The target is the SET domain of the Arabidopsis thaliana histone-lysine N-methyltransferase ASHR3.

Target sequence: KKIKIVKTEHCGWGVEAAESINKEDFIVEYIGEVISDAQCEQRLWDMKHKGMKDFYMCEIQKDFTIDATFKGNASRFLNHSCNPNCVLEKWQVEGETRVGVFAARQIEAGEPLTYDYR

Starting minibinder: MREELERAKEELERAVERLRDSGIVDSYKLAPEILQAALRITRRHGVHARIEVSIKRLKDGIKIEVSLEPQ

The two are predicted to dock like this:
Amino acid sequence: KKIKIVKTEHCGWGVEAAESINKEDFIVEYIGEVISDAQCEQRLWDMKHKGMKDFYMCEIQKDFTIDATFKGNASRFLNHSCNPNCVLEKWQVEGETRVGVFAARQIEAGEPLTYDYR
Amino acid sequence: MREELERAKEELERAVERLRDSGIVDSYKLAPEILQAALRITRRHGVHARIEVSIKRLKDGIKIEVSLEPQ
């Protein structure tokens, strides 16, 4: 609701703000399968051999990657920027680690949403 | 120990109490609200801290653990 998926002119998919978003607001959870580094390597190898080109994986920390390729939401389309307007933060619920996208500054409607992939 | 960090912790404790009392029963929805509050409070006090939020359902309620660790 706060965001919409868009197709960019040159590079495929992205995410834009659908409305004004205040600094520190929670925007959306980064949904996907939690996998280890070994599982990530295996999946990338398998997908490459099947000719798949689009992978939506977000490395959170060592041995903790969220693979949004098969199960995910709009968050997987967020693009990288070295000067991002969003930040990822993690929390624990029922022993599970979850990751959310939060505004790092005021974001205006129509503005692309980005975070630093590093 | 920095005085602003202690003020931020106290304010965060009050914010968590308000959120616990707000009637939000779904731990999965409550956690990002707590994290949002912590981000705002640390910024307002000028504190650089790592925020840790953990929520777990117990037999008779929920356990909420929130910490601010200076960086």

All structures and binding effects described here are predicted by computation, and none has been measured.

What happens when the binder takes A31Q+Q36M, both in its second helix?

Prediction: A large loss, so the starting sequence remains the working design. Binder Ala31 originally rests against target Trp91, while binder Gln36 touches target Asp25 and hydrogen bonds to the backbone of target Phe26. The variant cannot be placed reliably on the target. Glutamine may be too big for the alanine's spot, though the other replacement could also contribute.

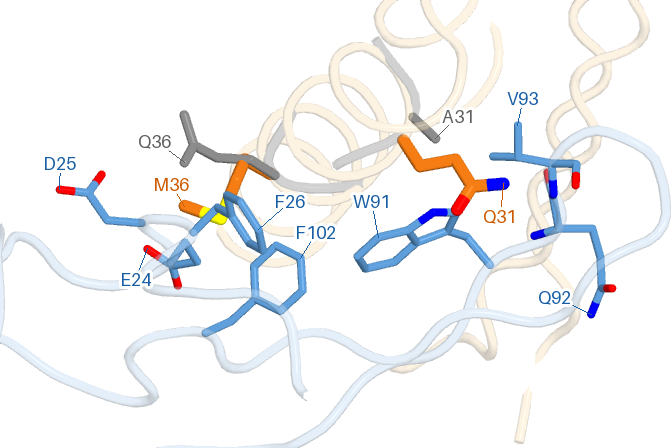
A31Q+Q36M laid onto the earlier pose near target Asp25, Phe26 and Trp91, with old side chains gray, new ones orange and target residues blue. The close-ups each come from a single predicted structure, whose polar contacts are dashed; a bond that most other predictions lack is treated as absent in the text.

How does Y28F+L39Y, in the same helix, fare?

Prediction: The pair is computed to be strongly unfavorable. Binder Tyr28 normally meets target Val93, Glu94 and Arg98, and binder Leu39 sits among target Glu24, Glu89 and Phe102. One replacement removes a hydroxyl and the other adds a bulky ring. With no dependable model of the new complex, crowding at position 39 is only a possibility.

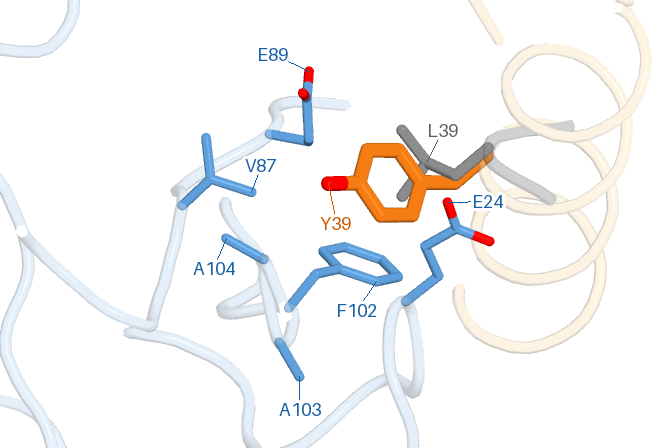
L39Y among target Glu24, Val87, Glu89 and Phe102.

What about S27Y+Q36M?

Prediction: This variant is predicted to impair binding. Binder Ser27 only grazes target Val93 and Glu94, whereas tyrosine leans on Val93. Binder Met36 contacts target Asp25, Phe26 and Phe102 but cannot make glutamine's hydrogen bond. Binder Tyr28 and Ser54 also lose touch with target Glu94 and Gln92, respectively, so the added packing may not cover what is given up.

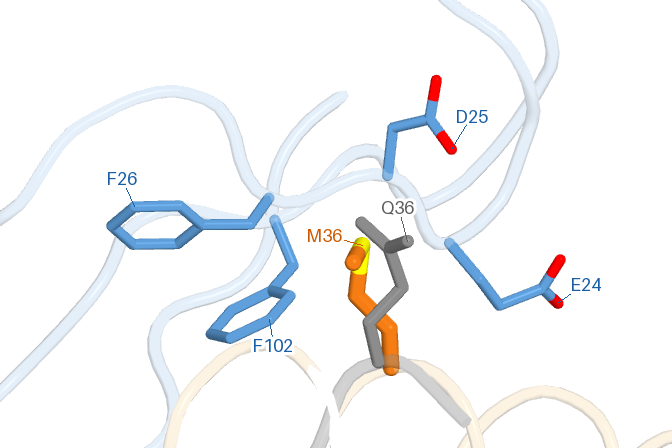
Q36M beside target Glu24, Asp25, Phe26 and Phe102.

What comes of A31Y+R57L, which alters both the helix and the binder's first strand?

Prediction: A large predicted loss, with no trustworthy bound arrangement. A tyrosine ring probably needs more room than binder Ala31 has against target Trp91. Binder Arg57 hydrogen bonds to target Glu94 through its own backbone, which leucine could in principle still do. That makes position 31 the likelier cause, without isolating it.

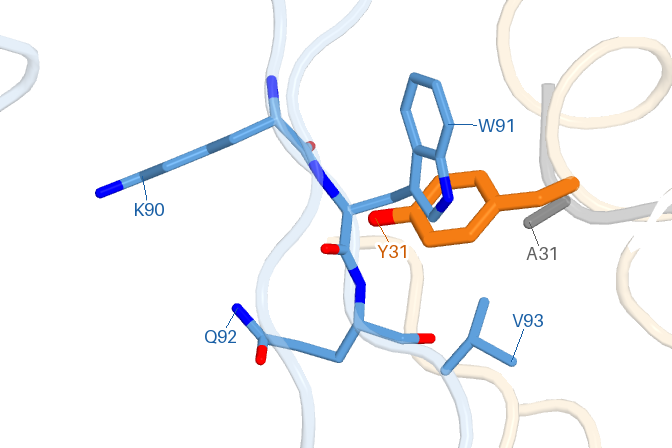
A31Y laid onto the earlier pose beside target Trp91, Gln92 and Val93.

How does the complex respond to P32D+Q36M?

Prediction: Binding is expected to be severely impaired. Binder Pro32 lies against the rings of target Phe26 and Trp91, where burying an aspartate's charge would probably be costly. Methionine also removes the hydrogen-bonding amide of binder Gln36. The variant has no clear placement, so its own contacts are unknown.

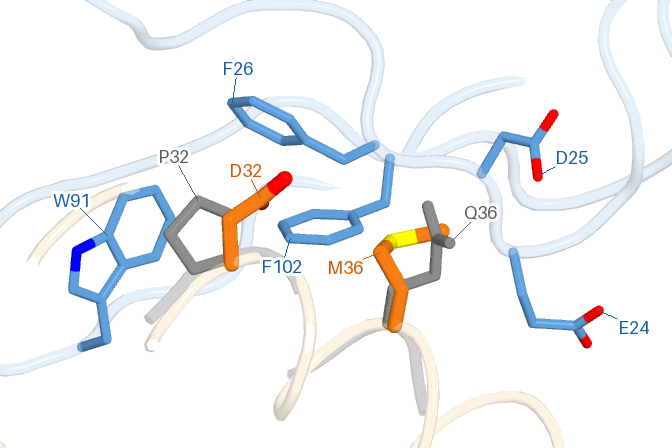
P32D+Q36M laid onto the earlier pose near target Asp25, Phe26, Trp91 and Phe102.

What is the effect of S27N+P32K?

Prediction: The computed effect is highly unfavorable, and no convincing complex emerges. Asparagine replaces a binder serine that hardly engages the target, while lysine brings a positive charge toward target Phe26 and Trp91. Together with the aspartate variant, this suggests that the aromatic patch suits neither charge.

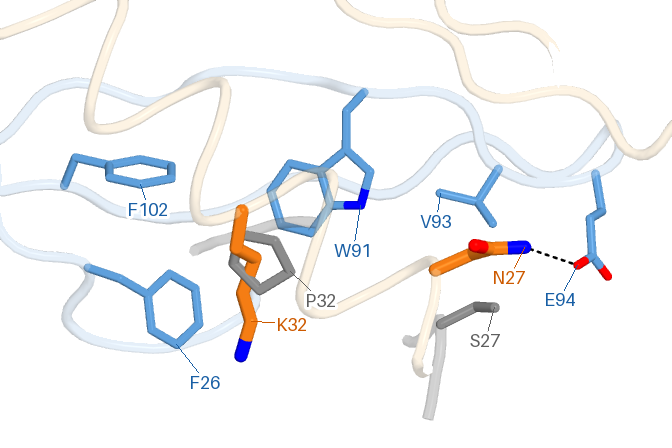
S27N+P32K near target Phe26, Trp91, Val93 and Glu94.

Where does Y28F+A31I lead?

Prediction: To a large predicted loss, with the binder's position left uncertain. Binder residue 28 gives up its hydroxyl near target Glu94 and Arg98, and residue 31 gains a branched side chain next to target Trp91. Isoleucine is nonpolar, which ordinarily suits a tryptophan, so any problem at 31 is more likely one of size or shape.

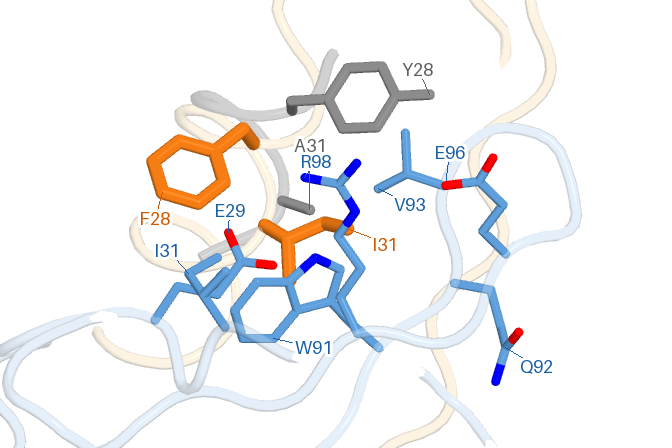
Y28F+A31I laid onto the earlier pose near target Trp91, Val93 and Arg98.

What does Y28Q+R43E do, with its replacements far apart on the second helix?

Prediction: Essentially no change, and the variant is not kept. Binder Gln28 sheds the tyrosine's packing and merely brushes target Arg98. Binder Arg43 forms a salt bridge with target Glu24 but sits near the like charge of target Lys23. Glutamate reverses this, pairing with Lys23 while lying close to Glu24, which may be an even trade.

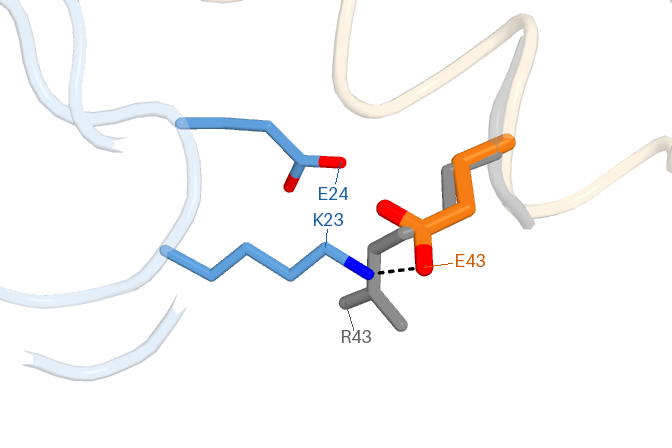
R43E beside target Lys23 and Glu24.

How does A31L+R57V compare with the working design?

Prediction: It is predicted to impair binding greatly. No reliable complex shows whether the backbone bond from binder residue 57 to target Glu94 survives. Leucine joins glutamine, tyrosine and isoleucine as a larger substitute for binder Ala31 that accompanies a large loss. None is tested alone, but the pattern points to little room against target Trp91.

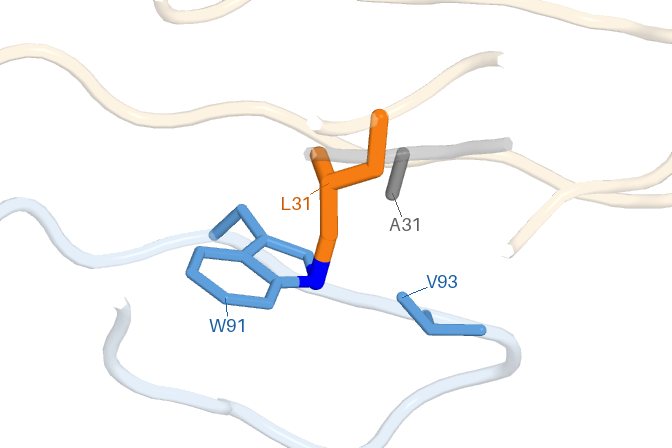
A31L next to target Trp91 and Val93.

What follows from S27F+L35W, which adds two aromatic side chains to the helix?

Prediction: A steep predicted loss. Binder Leu35 fits among target Glu89, Trp91 and Phe102, and the much larger tryptophan may overfill that space. Phenylalanine also adds bulk near target Val93. The variant finds no well-defined position, and the two effects cannot be separated.

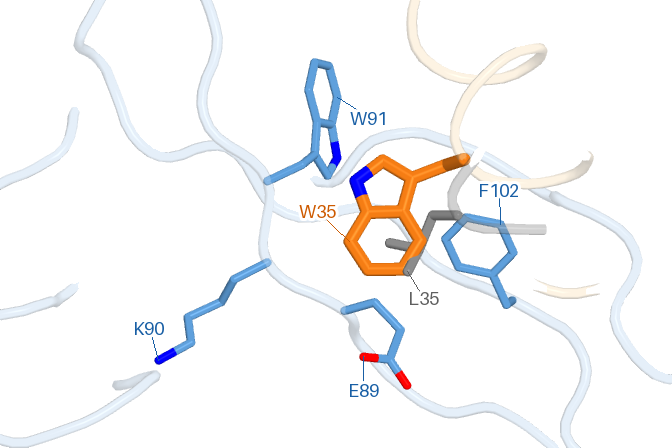
L35W among target Glu89, Lys90, Trp91 and Phe102.

Does R20K+Y28R shift the balance?

Prediction: Yes, it is computed to be very unfavorable, leaving the bound arrangement unresolved. Binder Arg20, in the first helix, has no lasting contact with the target, and lysine preserves its charge. Suspicion therefore falls on position 28, where an arginine could be repelled by target Arg98.

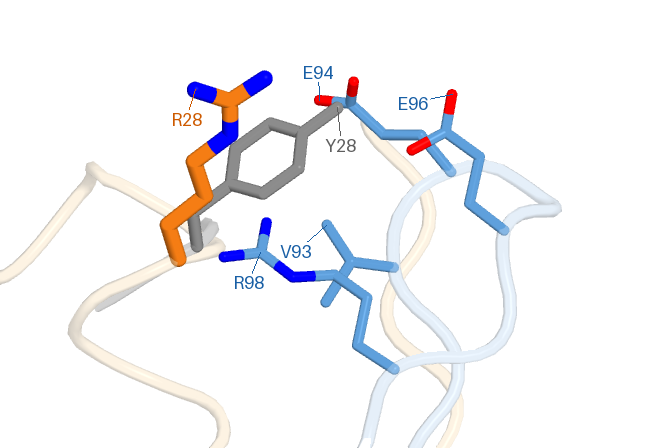
Y28R near target Val93, Glu94, Glu96 and Arg98.

What about R43W in the helix and K56F in the strand, combined as R43W+K56F?

Prediction: The pair brings a large predicted loss. Binder Trp43 still lies against target Lys23 and Glu24 but forms no salt bridge. Binder Phe56 loses the lysine's faint contact with target Glu94, and neighboring binder Arg57 loses its backbone hydrogen bond to that residue. A loosened strand end may be part of the cost.

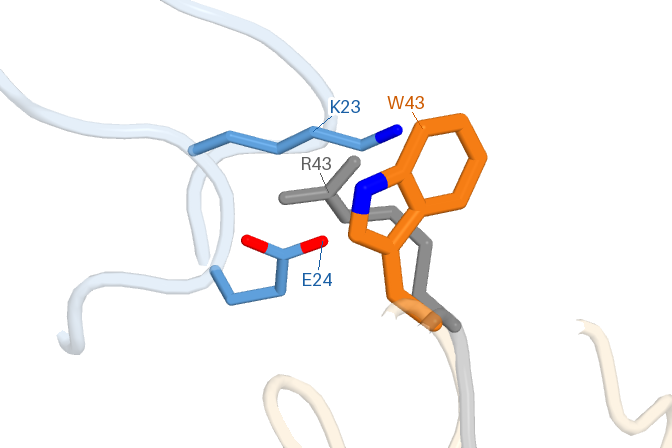
R43W beside target Lys23 and Glu24.

What results from Y28R+P32D?

Prediction: These replacements are predicted to impair binding sharply, and the variant cannot be positioned with any certainty. Each has already appeared in an unfavorable pair. The same inferences apply: binder Arg28 would face the like charge of target Arg98, and binder Asp32 would put a charge against target Phe26 and Trp91.

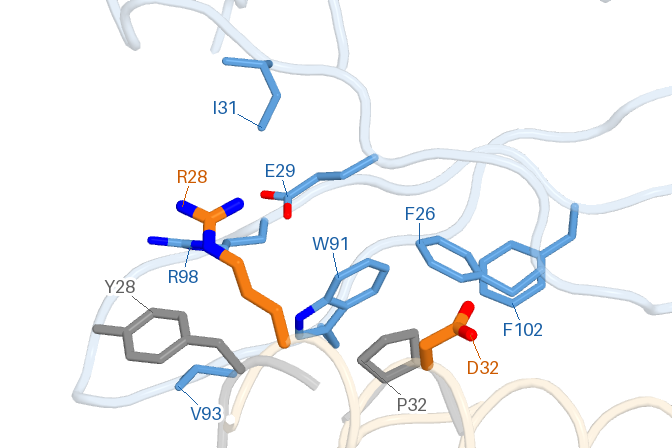
Y28R+P32D laid onto the earlier pose near target Phe26, Trp91 and Arg98.

How does P32I+Q36R turn out?

Prediction: A predicted gain, and this variant becomes the working design. Binder Ile32 keeps the proline's contacts with target Phe26 and Trp91 and also reaches Phe102. Binder Arg36 trades the hydrogen bond to target Phe26 for one to the backbone of Glu24, forms a salt bridge with Asp25 and touches Phe102.

Nearby, binder Arg40 gives up its own bridge to target Asp25, and binder Tyr28 shifts from target Val93 and Glu94 to Trp91 and Glu29, hydrogen bonding to the latter. Fuller coverage of the aromatic patch and a well-placed positive charge could both help, but neither replacement can take sole credit.

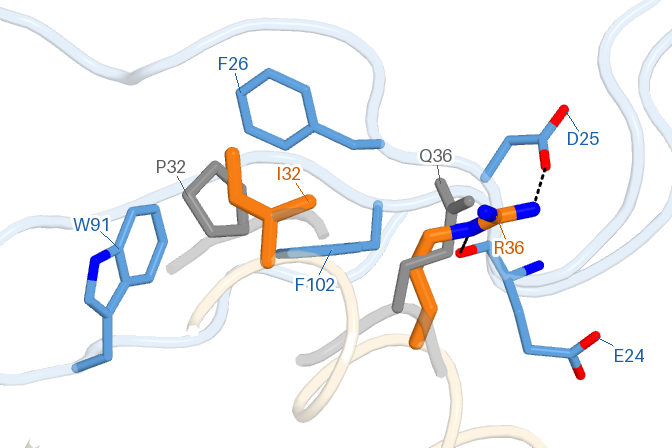
P32I+Q36R with target Glu24, Asp25, Phe26, Trp91 and Phe102.

On this new background, what does R40K+I51V do?

Prediction: It is computed to be strongly unfavorable and is set aside. Binder Lys40 touches target Glu24 just as the arginine does. In the strand, binder Ile51 skims target Glu89 and Lys90, while valine skims only Lys90. These small differences do not explain so large a loss.

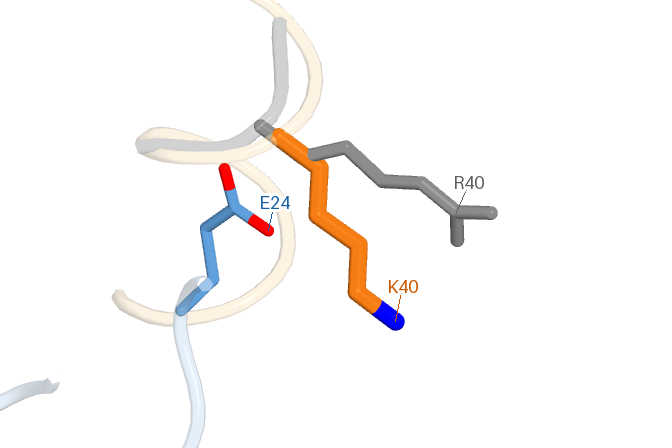
R40K next to target Glu24.

What happens when two helix neighbors change together in S27M+Y28Q?

Prediction: The pair is predicted to improve binding, and both replacements enter the working design. Binder Met27 settles against target Val93 and Glu94, which serine scarcely reaches. Binder Gln28 drops the tyrosine's contacts with target Glu29, but hydrogen bonds to Trp91 and lies against Val93 and Arg98.

The long, flexible methionine plausibly supplies nonpolar contact while glutamine offers a slimmer polar partner. Y28Q also appears in an earlier neutral variant, but its companion and background differ there, so the gain belongs to the pair.

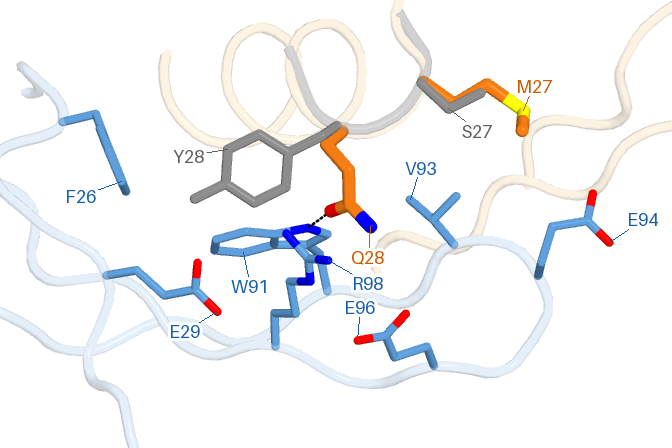
S27M+Y28Q near target Glu29, Trp91, Val93, Glu94 and Arg98.

How does R36H+E52Q, spanning helix and strand, perform?

Prediction: Computed binding is about the same, and the working design stands. Binder His36 rests on target Glu24 without the arginine's salt bridge or hydrogen bond, and binder Gln52 loses the glutamate's bridge to target Lys90. Binder Arg43 gains packing against target Glu24, while binder Leu39 parts from target Val87. Neither lost bridge appears essential.

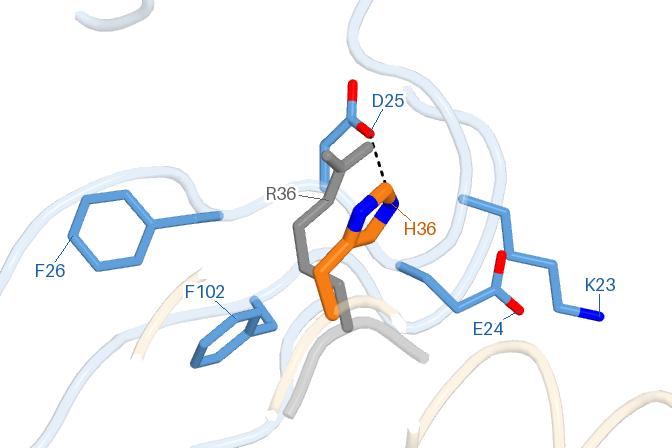
R36H near target Glu24, Asp25, Phe26 and Phe102.

What is the outcome of R43P+V53A?

Prediction: No appreciable change, so neither replacement is adopted. Binder Pro43 loses the arginine's salt bridge with target Glu24 and its hydrogen bond to the backbone of target Ala104, and binder Leu39 also leaves Glu24. Binder Ala53 no longer reaches target Trp91 but keeps its backbone pairing with Gln92. That pairing may matter more than the side chain, and position 43 may be peripheral enough to tolerate proline.

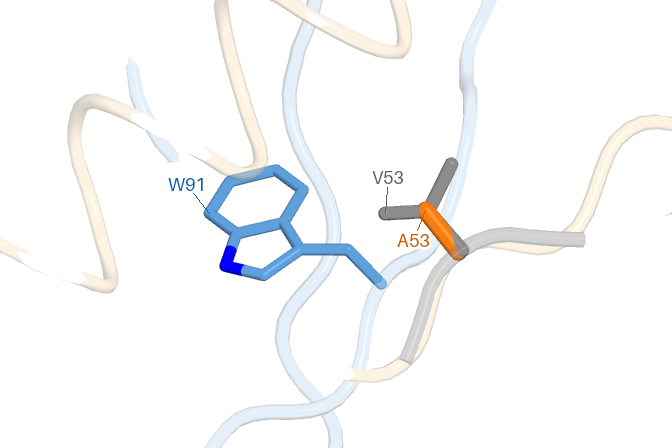
V53A beside target Trp91.

The best design overall carries S27M+Y28Q+P32I+Q36R. It shows a large predicted gain over the start and has a confidently modelled interface.

Final sequence: MREELERAKEELERAVERLRDSGIVDMQKLAIEILRAALRITRRHGVHARIEVSIKRLKDGIKIEVSLEPQ

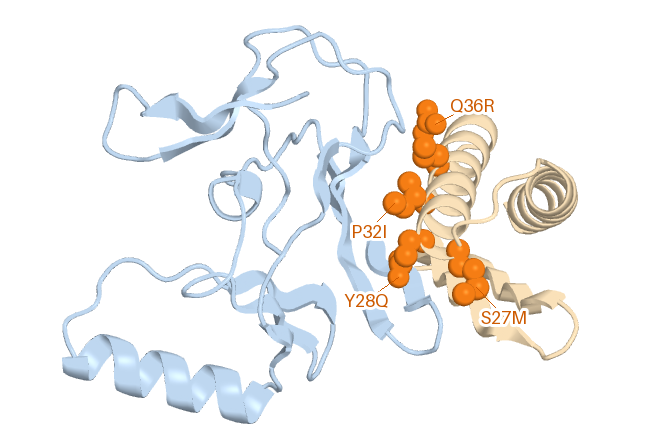
The final complex, with the target pale blue, the binder pale orange and the side chains of S27M+Y28Q+P32I+Q36R as orange spheres.

The predictions favor a binder that covers target Phe26, Trp91 and Phe102 with a closely fitted nonpolar helix face: a small alanine at binder position 31, isoleucine at 32 and leucines at 35 and 39. Beside that core, they favor binder Met27 together with Gln28, which reach target Val93 and hydrogen bond to Trp91. The binder's strand adds backbone hydrogen bonds from positions 53, 55 and 57 to target Gln92 and Glu94, and these seem worth preserving.

Around the rim, binder Arg36, Arg43 and Glu52 pair with target Asp25, Glu24 and Lys90, respectively, although variants lacking these bridges can fare about as well. Binder Arg40 and Ile51 are best left alone, since even a conservative change to both brings a large predicted loss. Because every variant carries two replacements, the cautions are inferences: avoid enlarging binder position 31, putting a charge at 32 or arginine at 28, and placing bulky rings at 35, at 39, or at 43 and 56 together.